The target is a TrfB transcriptional repressor domain-containing protein from Pseudomonadaceae.

Target sequence: MQPKYTAEQWDRIKPAMRNLAFATVEMARAVLVEGKRPSDVAKEVGETRQLVYAAIKRVRNVLDKHQEAGLVPVMVWLPPELAAQVMEMAKPYMDTQPAPKKAAKDA

The starting design is an 88-residue minibinder: SKEREKKLKALFDEFNTKIDDIVEKLMKKFPPGAPEKEMEAAAKKEGDKLIKDLLKKYGLEEKAVKKELKKRMAQTIEFFLDMMFPNN

Backbone model:
């Protein structure tokens, strides 16, 4: 099956998936980067084909949210003090999942 | 029953393999950026034929079984269309 991403492209976008389970990310990688068939991946990991599709969909949803927010990945080597500054600037964007608003309690 | 459960397992195992065959065939048939409606229609045609053939083969022409296969086909078509669109 034709892959959607090169390994280099995947490594660039993989930080967006940091909140996803390891197994989820690895099943998605097997299909999207390695070009394995979903049925073969399911057999290999002892899961259902539907779970493999669910893993792919979770990854896609995360990437779509980053794209909708206008975010691009940045991967650079920096001195430690500059890396800390970059991470501080990135903090507001490191969790792009909107939290559901809870109704305010009046009492 | 145990007999029905064995038939269901065999039906879904065969569906899983053959629907992946259909996806691979269609990915070779269409160039990237082909019209989405044409790709979707081709996938539905192949998938509907597969579902009909499997229900008849295993004698499981139940509404609930057909509905579940259609649901899984829809998931597979969504995957196929996503794979055919360019990365952003």
């Amino acid at each position: 099956m034709q892959p959607k991403y090169t390994a280099e492209q995947w490594d660039r976008i993989k930080p967006a998936m940091r909140n996803l389970a390891f197994a989820t990310v690895e099943m998605a990688r097997a299909v999207l980067v390695e070009g394995k068939r979903p049925s073969d991946v399911a057999k290999e990991v002892g899961e259902t084909r539907q779970l493999v599709y669910a893993a792919i969909k979770r990854v896609r949803n995360v990437l779509d949210k980053h794209q909708e927010a206008g975010l691009v990945p940045v991967m650079v080597w920096l001195p430690p003090e500059l890396a800390a500054q970059v991470m501080e600037m990135a903090k507001p964007y490191m969790d792009t999942q909107p939290a559901p608003k809870k109704a305010a309690k009046d009492a | 029953s145990k007999e029905r459960e064995k038939k269901l397992k065999a039906l879904f195992d065969e569906f899983n393999t053959k629907i992946d065959d259909i996806v691979e065939k269609l990915m070779k048939k269409f160039p990237p950026g082909a019209p989405e409606k044409e790709m979707e229609a081709a996938a539905k045609k192949e998938g509907d034929k597969l579902i009909k053939d499997l229900l008849k083969k295993y004698g499981l022409e139940e509404k609930a079984v057909k509905k579940e296969l259609k649901k899984r086909m829809a998931q597979t078509i969504e995957f196929f269309l996503d794979m055919m669109f360019p990365n952003n």

The site on the target includes its N-terminal loop (M1 to Y5), nonpolar and aromatic residues such as V31, L32, P38, Y53 and I56, and the basic residues R37, R49, K57 and R60. The binder meets it with helix 1, helix 3 and its C-terminal loop. All structures and outcomes here are computed rather than measured, and they may be mistaken.

Trial 1. Is predicted binding gained or reduced with I19W, in binder helix 1?

Result: Greatly reduced. I19 only grazes target R49, and with tryptophan there the complex cannot be modelled reliably. The large ring may crowd the edge of the interface. The starting design stays.

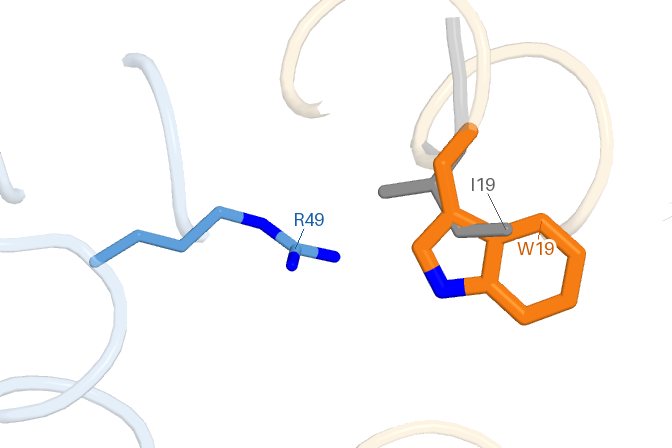
I19W overlaid on the earlier pose, with the old side chain gray, the new one orange and target R49 blue. The close-ups each come from a single predicted structure, whose polar contacts are dashed; the text goes by what most predictions agree on, which may be fewer bonds.

Trial 2. Does the F79N variant, altered in helix 3, lose or gain predicted affinity relative to the best design so far?

Result: It loses a great deal. F79 rests against target M1, V31, P38, Y53 and I56, while the asparagine variant has no dependable binding mode. A small polar amide probably cannot replace an aromatic ring on this hydrophobic patch, and F79 is kept.

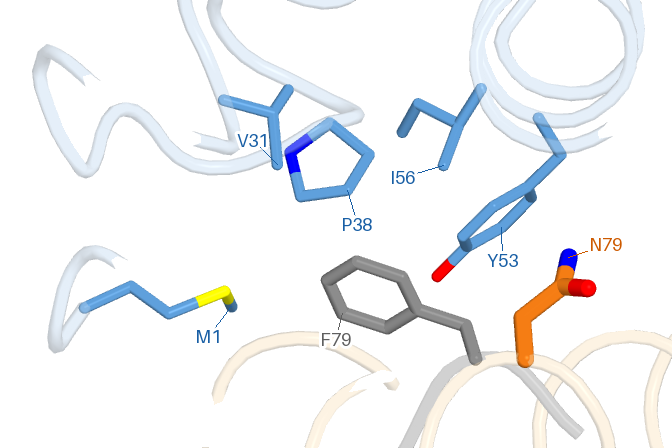
F79N overlaid on the earlier pose, among target M1, V31, P38, Y53 and I56.

Trial 3. What does D20L, in helix 1, do to the binder's computed affinity?

Result: Lowers it. D20 hydrogen-bonds to the backbone and side chain of target S39 and forms a salt bridge with target R49. Leucine can do neither, which may be why the variant's placement is uncertain. D20 remains.

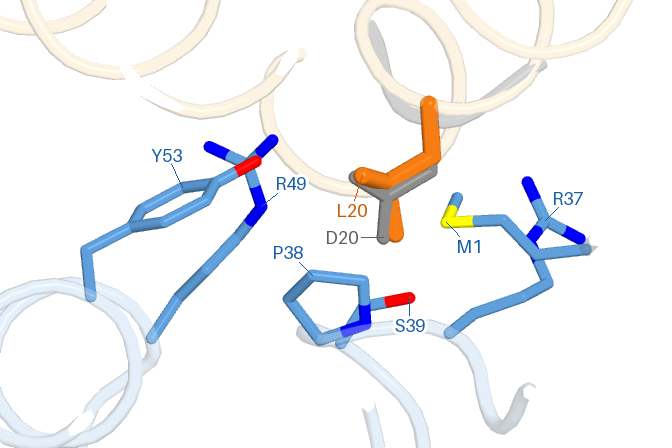
D20L overlaid on the earlier pose, near target R37, S39, R49 and Y53.

Trial 4. Does F85K, in the C-terminal loop, weaken or strengthen the binder's modelled grip?

Result: Strengthens it greatly. Both residues hydrogen-bond to target K4 through their own backbone, so the contacts do not explain the gain. Lysine may simply suit a loop position where phenylalanine has no packing partner on the target. F85K is carried forward.

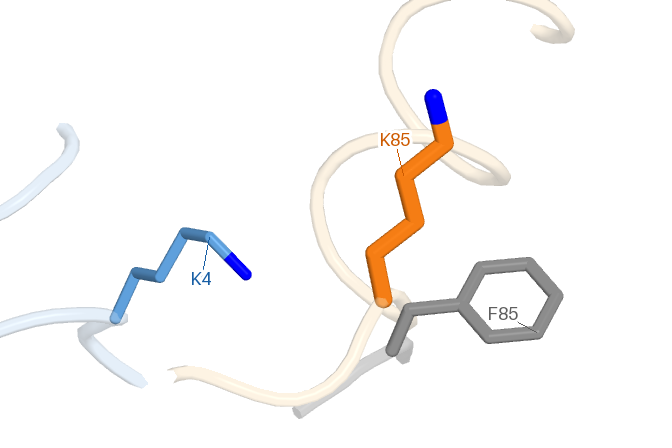
F85K beside target K4.

Trial 5. What is the predicted effect of D20S on complex formation?

Result: Complex formation is predicted to be strongly disfavoured. In the best design so far, D20 keeps its bonds to target S39 and R49, lies against target R37 and hydrogen-bonds to target Y53. The serine variant finds no convincing pose and is dropped. Its hydroxyl can hydrogen-bond, but presumably lacks the reach or charge needed here.

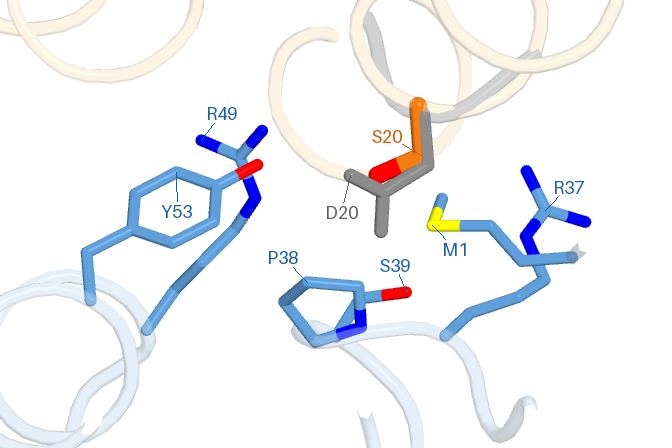
D20S overlaid on the earlier pose, near target R37, S39, R49 and Y53.

Trial 6. Is predicted binding gained or reduced with D82N, in helix 3?

Result: Sharply reduced. D82 forms a salt bridge with target R60 and bonds to target K4 through its backbone, though it also sits near the like-charged target D64. The asparagine variant cannot be placed reliably. Since the shape hardly changes, the attraction to R60 probably outweighs any repulsion from D64. D82 stays.

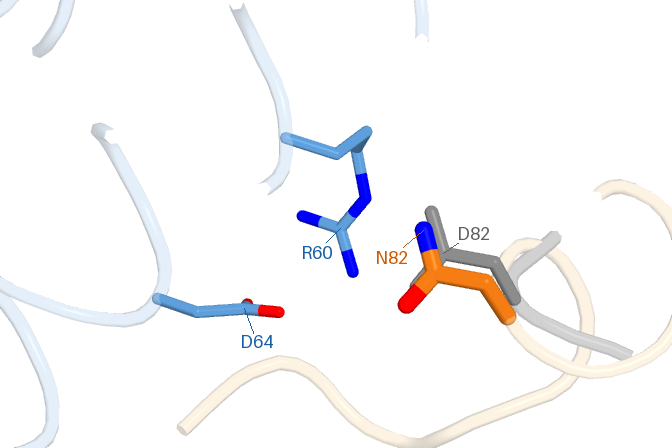
D82N overlaid on the earlier pose, with target R60 and D64.

Trial 7. Is the M83D variant, altered in helix 3, expected to lose or gain affinity?

Result: It is expected to lose heavily. M83 nestles against target K4 and L32, whereas aspartate leaves the complex poorly defined. A short, charged group is likely a poor partner for leucine and the hydrocarbon stem of lysine. M83 is retained.

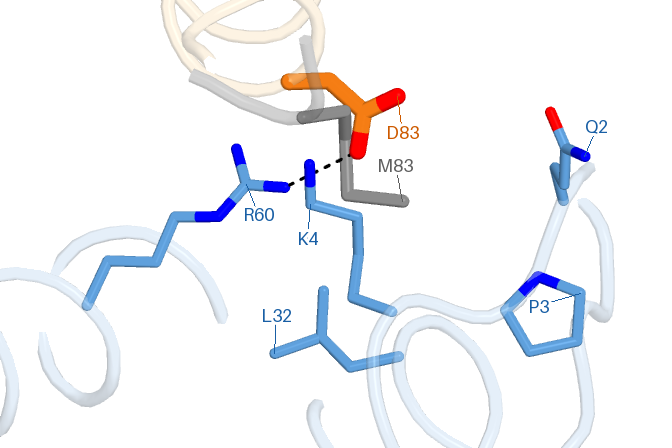
M83D with target K4, L32 and R60.

Trial 8. What does D20I do to the binder's predicted affinity?

Result: Lowers it steeply. No trustworthy pose emerges, and the substitution is discarded. Like leucine, isoleucine offers nothing polar to target S39, R49 or Y53, suggesting that hydrophobic bulk cannot stand in for the carboxylate.

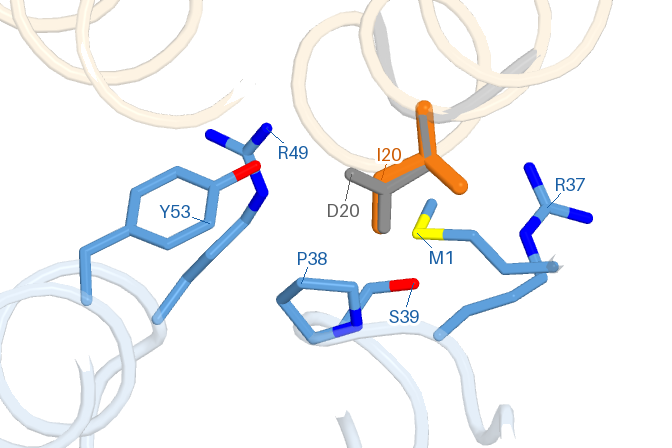
D20I overlaid on the earlier pose, near target S39, R49 and Y53.

Trial 9. Does T76M, in helix 3, weaken or strengthen the modelled grip?

Result: Neither; the modelled grip is essentially unchanged. T76 hydrogen-bonds to target R49 and leans on target Y53, while methionine merely brushes Y53. The threonine's contacts therefore seem dispensable, but with no clear gain, T76 stays.

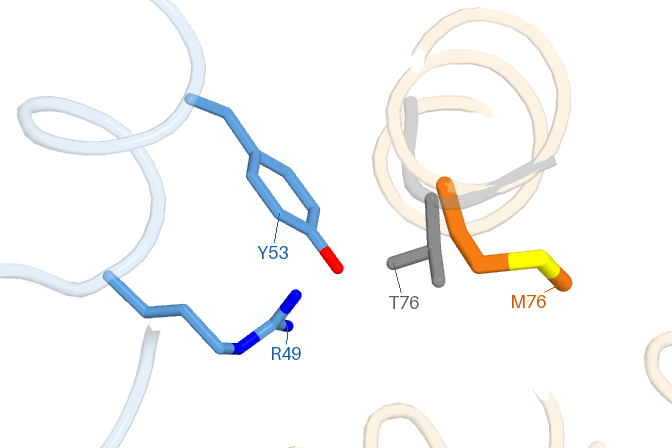
T76M with target R49 and Y53.

Trial 10. How is E24I, in helix 1, predicted to affect complex formation?

Result: It is predicted to disfavour it strongly. E24 lies against target M1 and R37, hydrogen-bonding to the M1 backbone and forming a salt bridge with R37. Isoleucine keeps only the packing against R37. Binder V23 also loses target M1, and binder N87 loses target Y5. The glutamate, which is kept, may help hold the target's N-terminus in place.

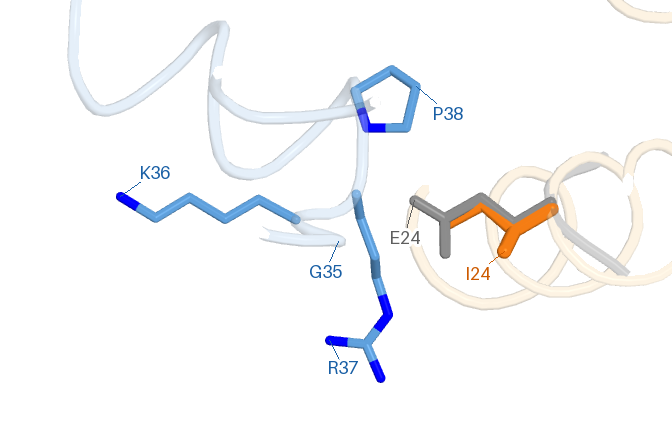
E24I near target K36, R37 and P38, with the old binder overlaid on the new pose.

Trial 11. Is computed binding gained or reduced with M83W?

Result: Reduced. Tryptophan keeps methionine's contacts with target K4 and L32, reaches target M1 and V31, and adds a backbone hydrogen bond to K4. Binder N16 also gains a hydrogen bond to target R49. However, binder V23, E78 and F79 lose their packing against target M1, K57 and V31, respectively. The ring seems to win contacts at its neighbours' expense, and M83 stays.

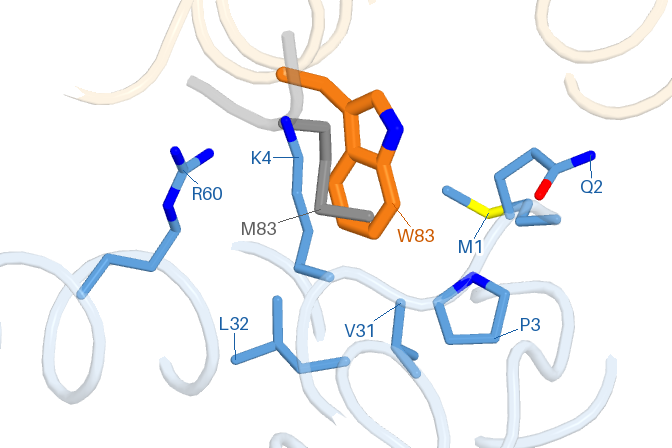
M83W among target M1, K4, V31 and L32.

Trial 12. Does the E24V variant lose or gain predicted affinity relative to the best design so far?

Result: It loses by a wide margin. Valine touches target M1 but makes neither the hydrogen bond nor the salt bridge, and the binder shifts. Binder D20 gains packing against target P38 and Y53, as does binder D21 against target R37, while binder T17, V23 and R72 lose their contacts with target R37, M1 and Q50. As with isoleucine, the missing carboxylate is the likely cause. E24 remains.

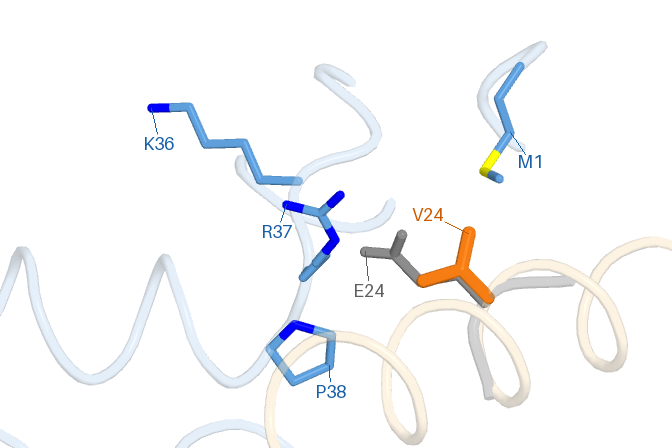
E24V near target M1 and R37, with the old binder overlaid on the new pose.

Trial 13. What does D20Q do to the expected affinity?

Result: Lowers it greatly. The variant has no reliable pose and is set aside. Glutamine is polar, but longer than aspartate and neutral, so it probably cannot reproduce the bonds to target S39, R49 and Y53.

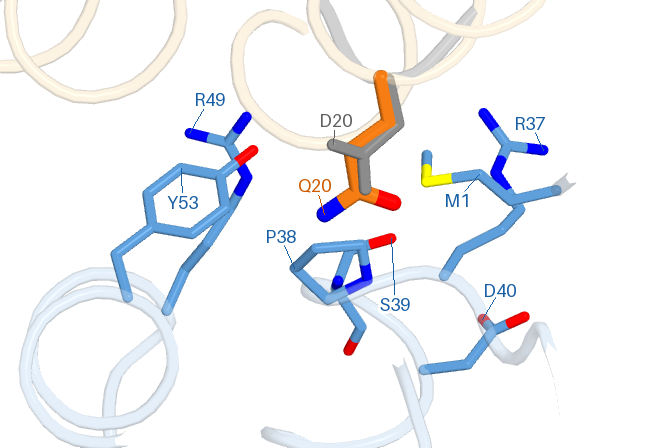
D20Q overlaid on the earlier pose, near target S39, D40, R49 and Y53.

Trial 14. Does D20A weaken or strengthen the predicted grip?

Result: Weakens it severely. A methyl group cannot make aspartate's polar contacts, and the binding mode is again unresolved. With small and large replacements both faring badly, crowding alone is an unlikely explanation. D20 is kept.

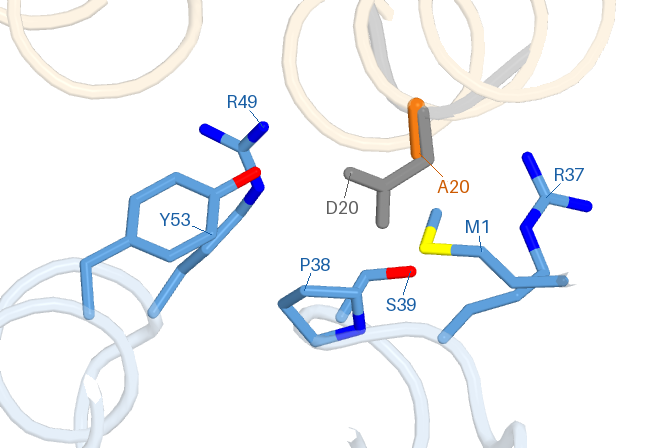
D20A overlaid on the earlier pose, near target S39, R49 and Y53.

Trial 15. What is the predicted outcome of R72Q, in helix 3, for complex formation?

Result: Complex formation is predicted to be favoured. R72 only rests against target Q50, whereas glutamine keeps that contact and hydrogen-bonds to target Q50 and R49. Binder N16 trades packing for a hydrogen bond to R49, and binder N88 gains a backbone bond to target Q67. Binder D20 loses its salt bridge to R49, and binder D82 its backbone bond to target K4. Removing a positive charge near R49 may contribute to the net gain. R72Q is carried forward with F85K.

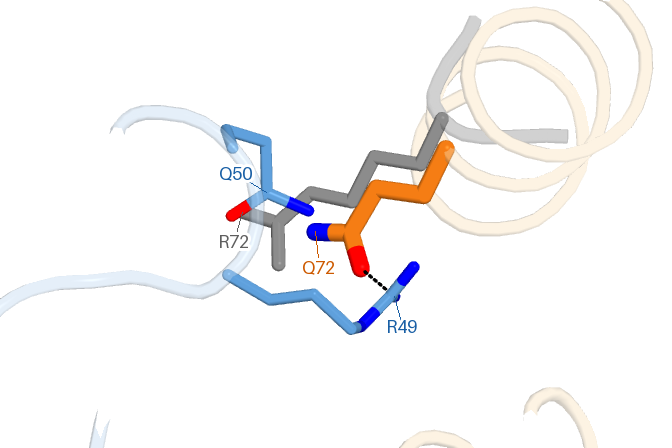
R72Q with target R49 and Q50.

Trial 16. Is predicted binding gained or reduced with I19S?

Result: Gained. Serine, like isoleucine, only skims target R49, so its own contacts do not explain the change. Around R49, binder D20 recovers its salt bridge and binder N16 its packing, while the hydrogen bonds from binder N16 and Q72 disappear. A smaller side chain may give R49 room to settle, which also fits the result with tryptophan. I19S is kept.

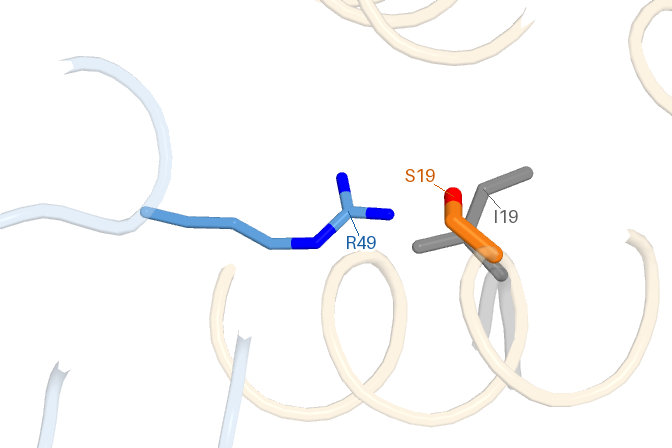
I19S beside target R49.

The best design overall combines I19S, R72Q and F85K, and is predicted to bind far better than the start.

Final sequence: SKEREKKLKALFDEFNTKSDDIVEKLMKKFPPGAPEKEMEAAAKKEGDKLIKDLLKKYGLEEKAVKKELKKQMAQTIEFFLDMMKPNN

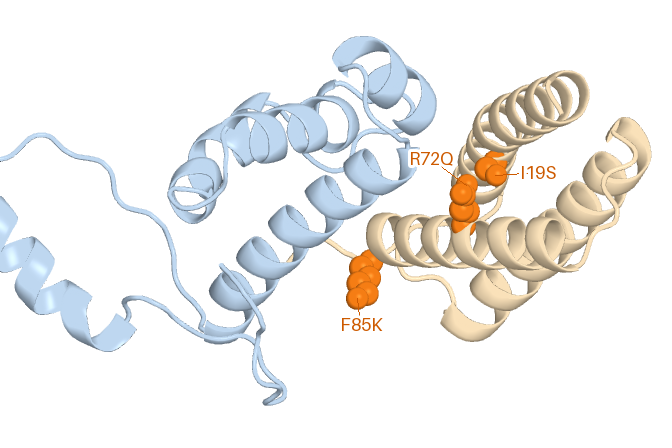
The final complex, with the target pale blue, the binder pale orange and the side chains that differ from the start as orange spheres.

For this target, the predictions favour a binder with a hydrophobic centre flanked by acidic side chains. The aromatic F79 covers the target patch around V31, P38, Y53 and I56, and the flexible, nonpolar M83 meets target K4 and L32. Binder D20 engages target S39 and R49, E24 engages target M1 and R37, and D82 pairs with target R60. At the margins, the predictions prefer a small serine at binder position 19, a neutral, hydrogen-bonding glutamine at 72 and lysine over phenylalanine at 85, while 76 accepts threonine or methionine.

They argue against removing the carboxylates at 20, 24 or 82, putting short polar residues at 79 or 83, and placing tryptophan at 19 or 83, even where the larger side chain touches more of the target.